Substitutions in a minibinder against ribosome maturation factor RimM

Target, RimM from Actinomycetota: MSTSRLSSSTRGRAGGPSASSGASSAPLLEIGRVGRPHGTSGEVTVTLVSNRPERLEPGSELQTDLGTLTVSSARPHNKRHLVAFDGIDDRSKAEALRGLVLKAAPLVDPDELWVHELIGARVVDQAGTDRGAVASVVANPAGDLLELTDGALVPLRFLVRSVPGERIDVDVPDGLFEAAT

Starting binder, 71 residues: QDFGISEELLEGLSPEEVEELKRAKREWMDENSEKFAEAYGYDDFDELSEDQRAVFKVALVMFLRQFRRAR

The predicted pose of the binder on its target:
Amino acid sequence: MSTSRLSSSTRGRAGGPSASSGASSAPLLEIGRVGRPHGTSGEVTVTLVSNRPERLEPGSELQTDLGTLTVSSARPHNKRHLVAFDGIDDRSKAEALRGLVLKAAPLVDPDELWVHELIGARVVDQAGTDRGAVASVVANPAGDLLELTDGALVPLRFLVRSVPGERIDVDVPDGLFEAAT
Amino acid sequence: QDFGISEELLEGLSPEEVEELKRAKREWMDENSEKFAEAYGYDDFDELSEDQRAVFKVALVMFLRQFRRAR
Repeated sequence: MSTSRLSSSTRGRAGGPSASSGASSAPLLEIGRVGRPHGTSGEVTVTLVSNRPERLEPGSELQTDLGTLTVSSARPHNKRHLVAFDGIDDRSKAEALRGLVLKAAPLVDPDELWVHELIGARVVDQAGTDRGAVASVVANPAGDLLELTDGALVPLRFLVRSVPGERIDVDVPDGLFEAAT
Repeated sequence: QDFGISEELLEGLSPEEVEELKRAKREWMDENSEKFAEAYGYDDFDELSEDQRAVFKVALVMFLRQFRRAR
């Protein structure tokens, strides 16, 4: 027999028992969308909102309107990804996934920037020069690059601060914006 | 030192085209590494800071994009 009934005598405080208080988990973020099937073995194309391929590591659990999908493999393909999910092993099953929104918890990493907050923001350098808006984030083995709408590339390591969706301040070495010429 | 090659640059290339891109990268780096060192007042590429190497990487990526486009 549990003795937890003794603690119940203090539960008679004014106000009674409250409903379950706030959720313990962060809200889910859209991280990508499923496109069309590729091949006959159940692969689909996936367009990521952020160019973070770690979202698609094998074993990743992604939430959808049809329930949880678990990634079994992923590889880059034409600025998108070819993804196989557990249990999706033929074209008919892959076709059923077309158009699904893929969601996951936010990545909690002090050094990580969420790409959906970067796209469209204006990049301003340390001299106050507006260098343009972020069009995409380019994955690179030596570190990710912001690609601006005019094609300029800015390594993320130079980011100083950001105002989500609006502005990214950078402090770049001399010659960075001229390096492409 | 190698900087790698971003996935976008490799997309859609045949094995021969990949080898051609890798050769162009090597040649460009050989020609330009000392020029970058000299521009910063150094004798050797290994003296560049991480930030200066990041500038070099941007120049390399832009070159490879142009090289691929010209083909």

The site on RimM has a hydrophobic centre, made of Leu153, Pro155, Phe158, Pro173, Leu176 and Ala180, flanked by the charged Glu147 and Arg157 and a loop around Ala142. The binder lays its second helix across this surface.

All structures and binding changes here come from a computational model that evaluates predicted interfaces; none is measured. Each round alters the parent, the best design so far. Substitutions are always in the binder, and residues numbered above 71 always belong to the target.

1. Q: Binder Lys57 rests against target Ala142 and hydrogen-bonds to the backbone of Ala142 and Gly143. What does K57N do? A: It outperforms the starting design in silico by a wide margin and becomes the parent. Asn57 hydrogen-bonds to target Asn140, suggesting that a short, neutral amide suits this loop better than a long, charged chain. Elsewhere, binder Tyr40 gains a hydrogen bond to the Asp174 backbone, while Val58 leaves Leu153.

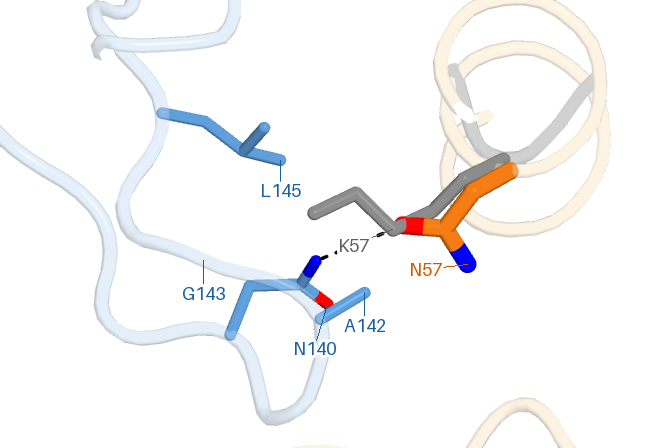
K57N, with the old side chain in gray, the new one in orange, and target Asn140, Ala142, Gly143 and Leu145 in blue. Throughout, dashed lines are the polar contacts of just the one model drawn; only those that persist from model to model count as bonds in the text.

2. Q: Binder Phe3 grazes Ala142, Tyr40 bonds to the Asp174 backbone, and Arg65 forms a salt bridge with Glu147. How do F3W, Y40F and R65L fare together? A: They greatly underperform in silico. Trp3 finds no steady partner, while Phe40 and Leu65 only brush Asp174 and Leu153, respectively. Losing the polar links probably hurts, though this round cannot apportion the cost.

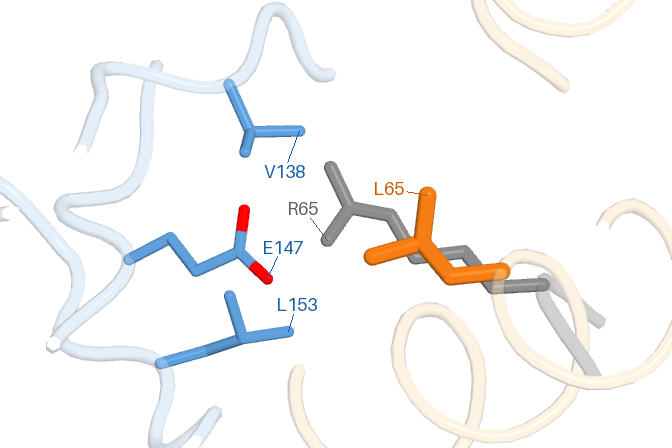
R65L beside target Val138, Glu147 and Leu153.

3. Q: Gly4, in a binder loop, hardly reaches target Pro141. What comes of G4W? A: The variant underperforms the parent in silico, although Trp4 now lies against Pro141. The contacts do not explain this; perhaps the loop needs glycine's flexibility.

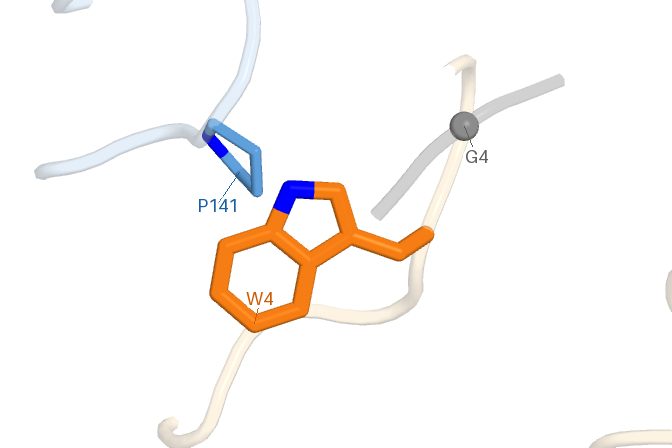
G4W beside target Pro141.

4. Q: Binder Asp51 forms a salt bridge with Arg157 and leans on Phe158. What happens with D51L? A: In silico, it underperforms heavily. Leu51 still meets Phe158 but has no charge to offer Arg157, a likely cause. Binder Phe3 gains contact with Ala142, and Met62 loses Thr181.

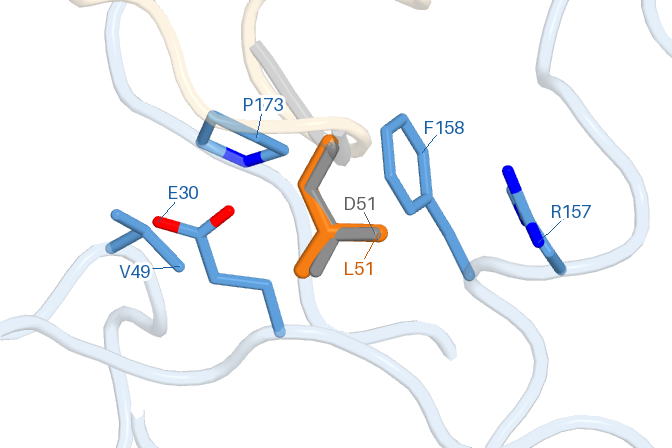
D51L in overlay, with target Arg157, Phe158 and Pro173.

5. Q: Binder Ser6 skims the target loop from Ala139 to Pro141, Asp51 pairs with Arg157, and Ala54 sits on Phe158. What follows from S6W, D51E and A54Y? A: The trio falls far short of the parent in silico. The model cannot place the binder reliably, so the new contacts are unknown. Crowding near Phe158 is one possibility.

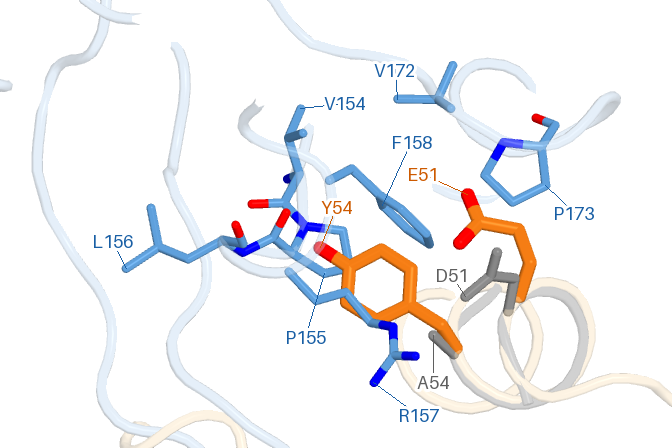
D51E and A54Y laid onto the parent's pose, near target Pro155, Arg157 and Phe158.

6. Q: Binder Tyr40, on the first helix, hydrogen-bonds to the Asp174 backbone. What does Y40F do alone? A: It roughly matches the parent in silico, and Tyr40 stays. Phe40 only grazes Asp174 and Met62 loses Thr181, while binder Phe3 and Glu8 settle against Ala142 and Val138. The hydrogen bond seems dispensable, which points toward the other substitutions in round 2.

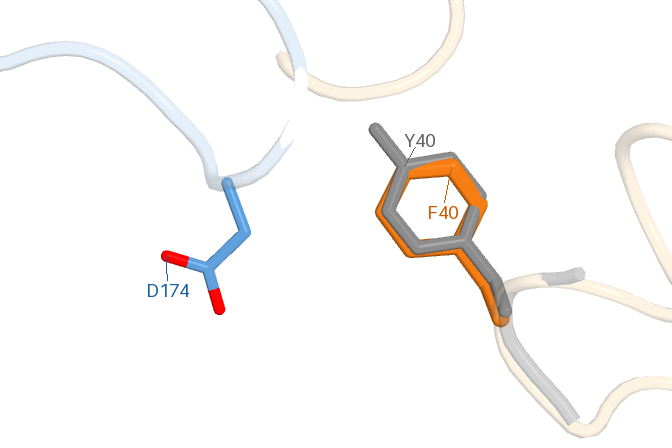
Y40F beside target Asp174.

7. Q: Binder Ala59, on the second helix, makes faint contact with Ala179. How does A59T compare? A: It underperforms sharply in silico. Thr59 touches Ala179 just as lightly, but binder Val58 loses Ala180 and Met62 loses Thr181. The branched side chain may disturb how the helix seats against the end of the target chain.

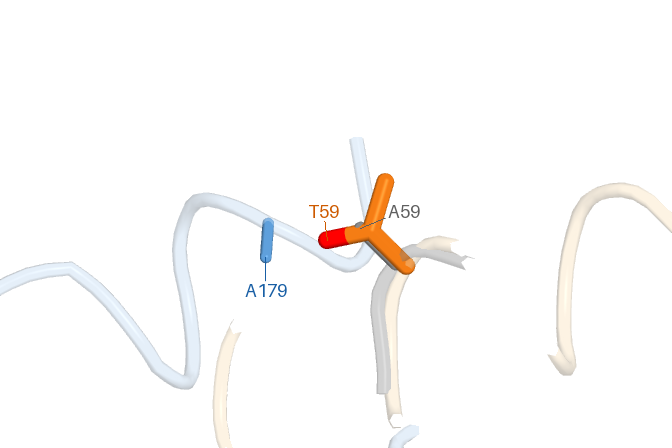
A59T beside target Ala179.

8. Q: Binder Ala54 meets Phe158, Met62 covers Leu153, Ala180 and Thr181, and Arg65 pairs with Glu147. What do A54E, M62L and R65N yield? A: The result underperforms severely in silico, with no dependable bound arrangement. Placing a charge beside Phe158 and removing Glu147's partner could both contribute.

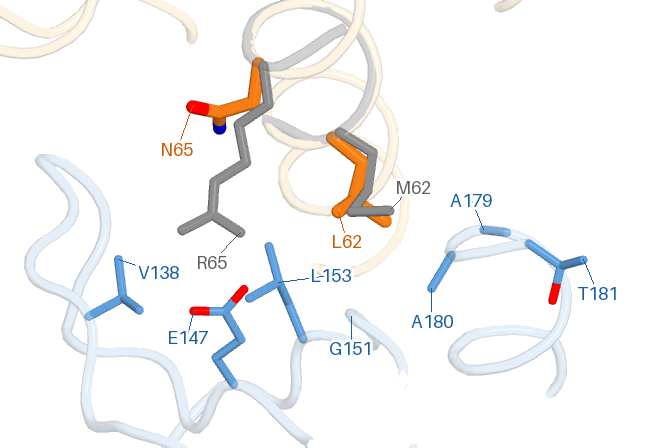
M62L and R65N near target Glu147, Leu153, Ala180 and Thr181.

9. Q: Binder Glu50 forms a salt bridge with Arg157, Val55 rests on Pro173 and Leu176, and Met62 spans Leu153, Ala180 and Thr181. What about E50W, V55L and M62T? A: Together they underperform in silico by a large margin. Trp50 lies against the target's Pro27 and Arg157, and Leu55 keeps valine's partners, but Thr62 scarcely reaches Leu153. Binder Tyr40 also loses its hydrogen bond. The missing salt bridge and thinner packing are plausible causes.

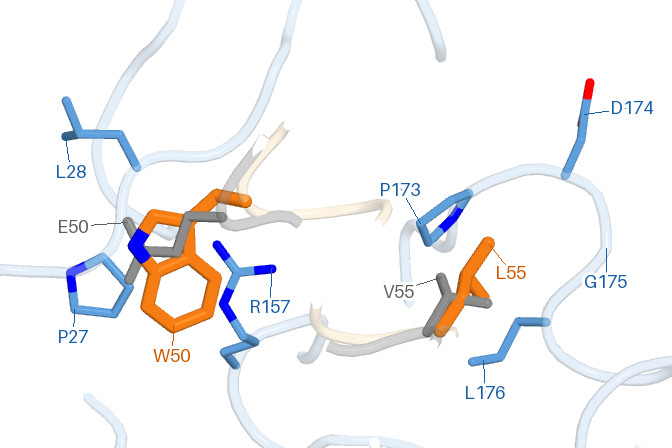
V55L and E50W in overlay, with target Pro27, Arg157, Pro173 and Leu176.

10. Q: Binder Asp51 pairs with Arg157, Ala54 touches Phe158, and Val55 contacts Pro173 and Leu176. Where do D51I, A54K and V55F lead? A: This combination strongly underperforms in silico, and its placement is uncertain. Removing an acid while adding lysine near the positive Arg157 is probably unfavorable.

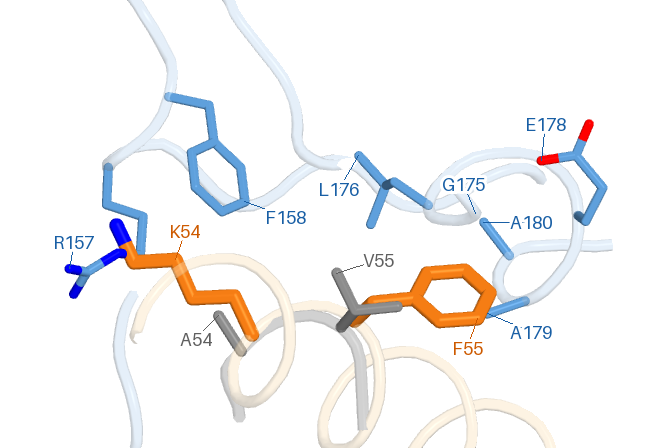
V55F and A54K laid onto the parent's pose, near target Arg157, Phe158 and Leu176.

11. Q: Binder Asp51 engages Arg157 and Phe158. What is the effect of D51T? A: The parent far outperforms it in silico. Thr51 contacts Phe158 and Pro173 and hydrogen-bonds to the backbone of target Glu30. These contacts apparently cannot replace the salt bridge, and binder Met62 also loses Thr181.

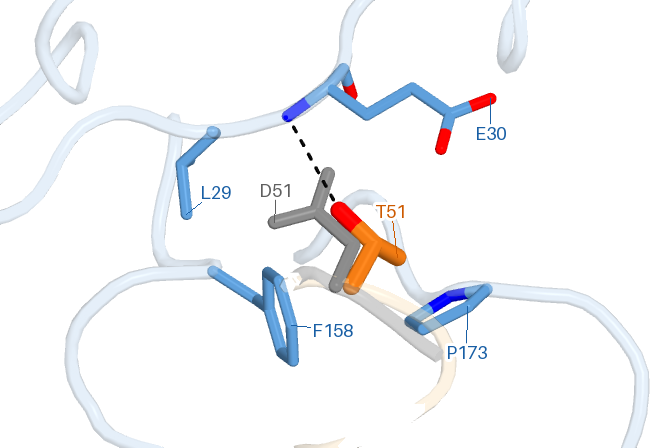
D51T in overlay, with target Glu30, Phe158 and Pro173.

12. Q: Binder Arg65 pairs with target Glu147. How does R65M fare? A: It underperforms in silico. Met65 only brushes Glu147 and Leu153, although binder Asp51 gains contact with Pro173. Methionine keeps much of arginine's length, so the missing charge is the likely reason.

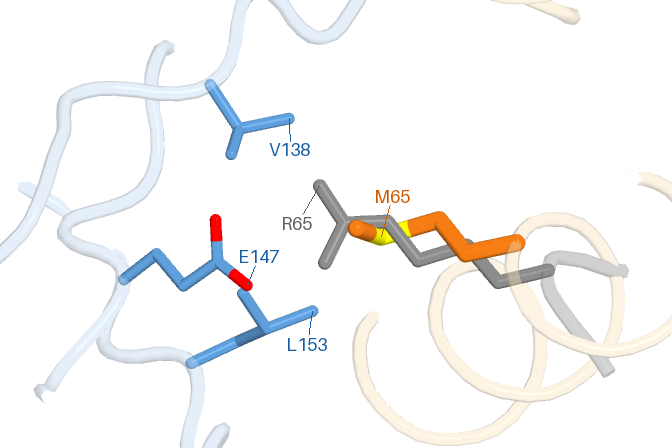
R65M beside target Val138, Glu147 and Leu153.

13. Q: Binder Val58 nestles among Pro155, Leu176 and Ala180, Met62 covers Leu153, Ala180 and Thr181, and Arg65 holds Glu147. What results from V58I, M62E and R65G? A: In silico the set underperforms greatly, and no trustworthy complex emerges. An acid facing hydrophobic residues, a removed ion pair and a helix-weakening glycine may each play a part.

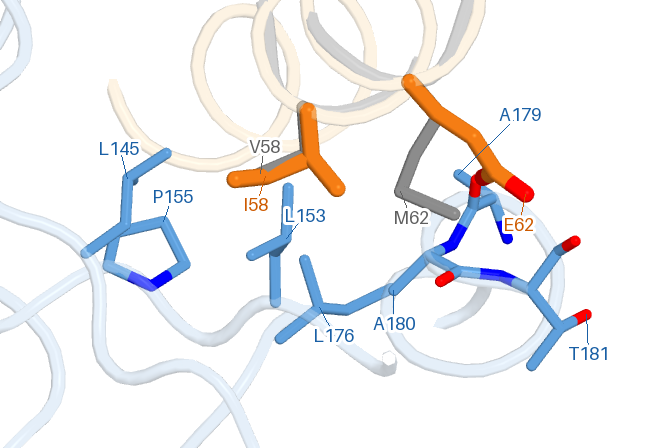
V58I and M62E laid onto the parent's pose, near target Leu153, Pro155, Leu176 and Ala180.

14. Q: Binder Val18 and Phe67 have no lasting target contact, while Ala54 touches Phe158. What do V18I, A54M and F67W bring? A: The variant outperforms the parent in silico, and all three substitutions carry forward. Met54 keeps Phe158 and also reaches Ala142, Pro155 and Arg157, whereas Ile18 and Trp67 make no steady contact. Flexible methionine plausibly fills space that alanine leaves open, but its contribution is not isolated.

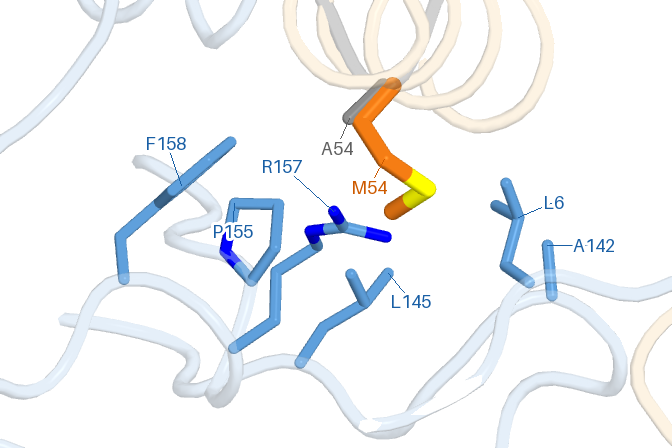
A54M in overlay, with target Ala142, Pro155, Arg157 and Phe158.

15. Q: In the new parent, Asp51 still pairs with Arg157 and leans on Phe158. What does D51E do? A: It underperforms markedly in silico. Glu51 lies against Phe158 and Pro173 but forms no salt bridge. Since the charge is unchanged, the extra length probably misplaces the carboxylate.

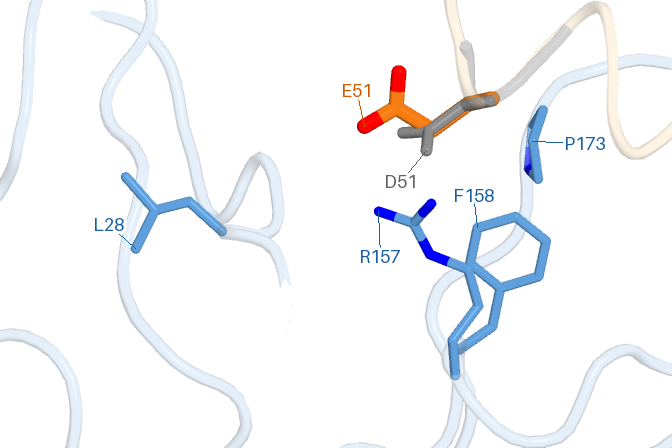
D51E in overlay, with target Arg157, Phe158 and Pro173.

16. Q: Binder Ser6 skims Ala139 to Pro141, Met54 contacts Ala142, Pro155, Arg157 and Phe158, and Arg65 pairs with Glu147. How do S6H, M54W and R65E compare? A: They underperform by a long way in silico, leaving the binding geometry unresolved. Tryptophan may be too bulky here, and Glu65 may repel Glu147.

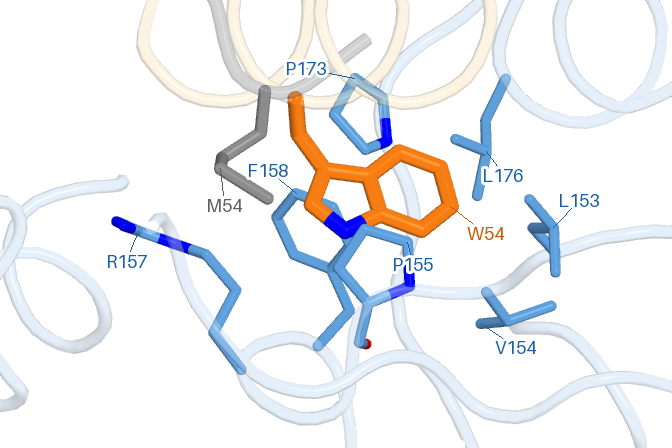
M54W laid onto the parent's pose, near target Pro155, Arg157 and Phe158.

17. Q: Binder Ile5 grazes Pro141, Glu50 now only brushes Arg157, and Arg65 bridges to Glu147. What happens with I5L, E50N and R65L? A: The variant underperforms steeply in silico. Leu5 has no steady partner, while Asn50 and Leu65 hardly reach Arg157 and Leu153. The binder shifts, gaining contacts with Asn140, Pro173 and Ala179, but Met54 leaves Ala142 and Asn57 loses its hydrogen bond. Losing the Glu147 anchor may contribute to the movement.

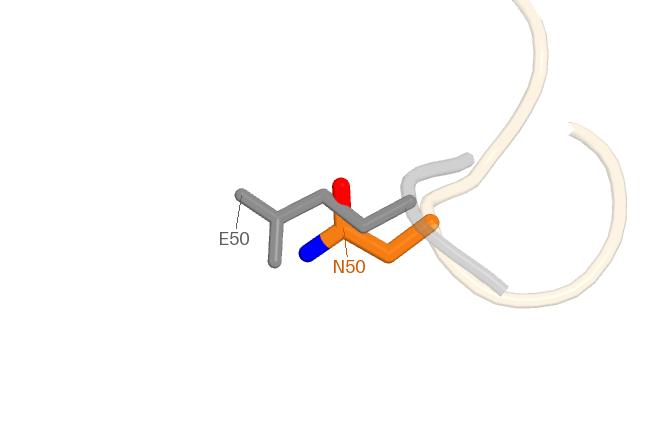
E50N in overlay, with no target residue close enough to draw.

18. Q: Binder Glu8 rests on Val138, Val55 on Pro173 and Leu176, and Met62 on Leu153, Ala180 and Thr181. What comes of E8K, V55G and M62Y? A: The parent outperforms this variant in silico. Lys8 loses Val138, and Gly55 only skims Leu176. Tyr62 hydrogen-bonds to the Leu153 backbone and lies against Leu153, Ala179 and Ala180, but the packing lost elsewhere may outweigh this.

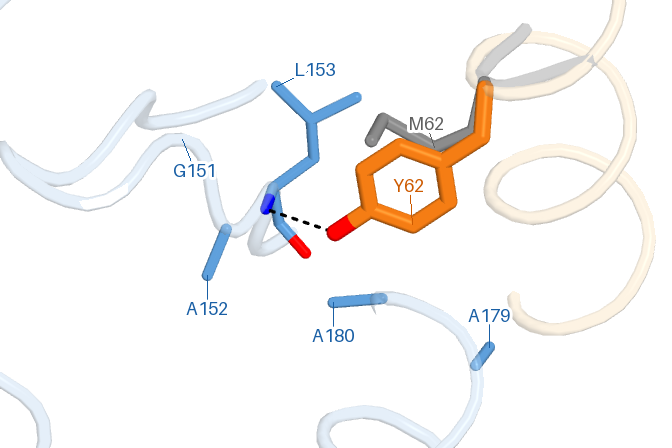
M62Y in overlay, with target Leu153, Ala179 and Ala180.

The best design comes from round 14 and carries V18I, A54M, K57N and F67W. It far outperforms the start in silico, and its interface is predicted with confidence.

Final binder: QDFGISEELLEGLSPEEIEELKRAKREWMDENSEKFAEAYGYDDFDELSEDQRMVFNVALVMFLRQWRRAR

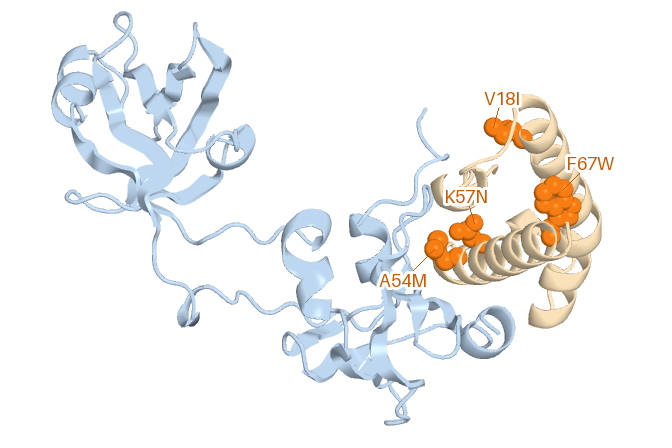
The final complex, with the target in pale blue, the binder in pale orange, and side chains that differ from the start as orange spheres.

What does RimM want from a binder? The predictions favor a helix with a hydrophobic face and a salt bridge at each end. Binder position 51 calls for aspartate opposite target Arg157, since leucine, threonine and even glutamate each cost much predicted binding. Position 65 favors arginine opposite Glu147. Between them, asparagine at 57, bonded to Asn140, gives the clearest computed gain.

The modelled hydrophobic face uses medium-sized side chains: Met54 over Pro155 and Phe158, Val55 and Val58 around Leu176, and Val61 and Met62 on Leu153. Substitutions at 54, 55, 58 and 62 come only in combinations, and 61 is untested, so these preferences are tentative.

The predictions argue against breaking either salt bridge, putting threonine at 59 or putting tryptophan at 4, and, less certainly, against charged or aromatic residues at 54. The hydroxyl of binder Tyr40 appears optional.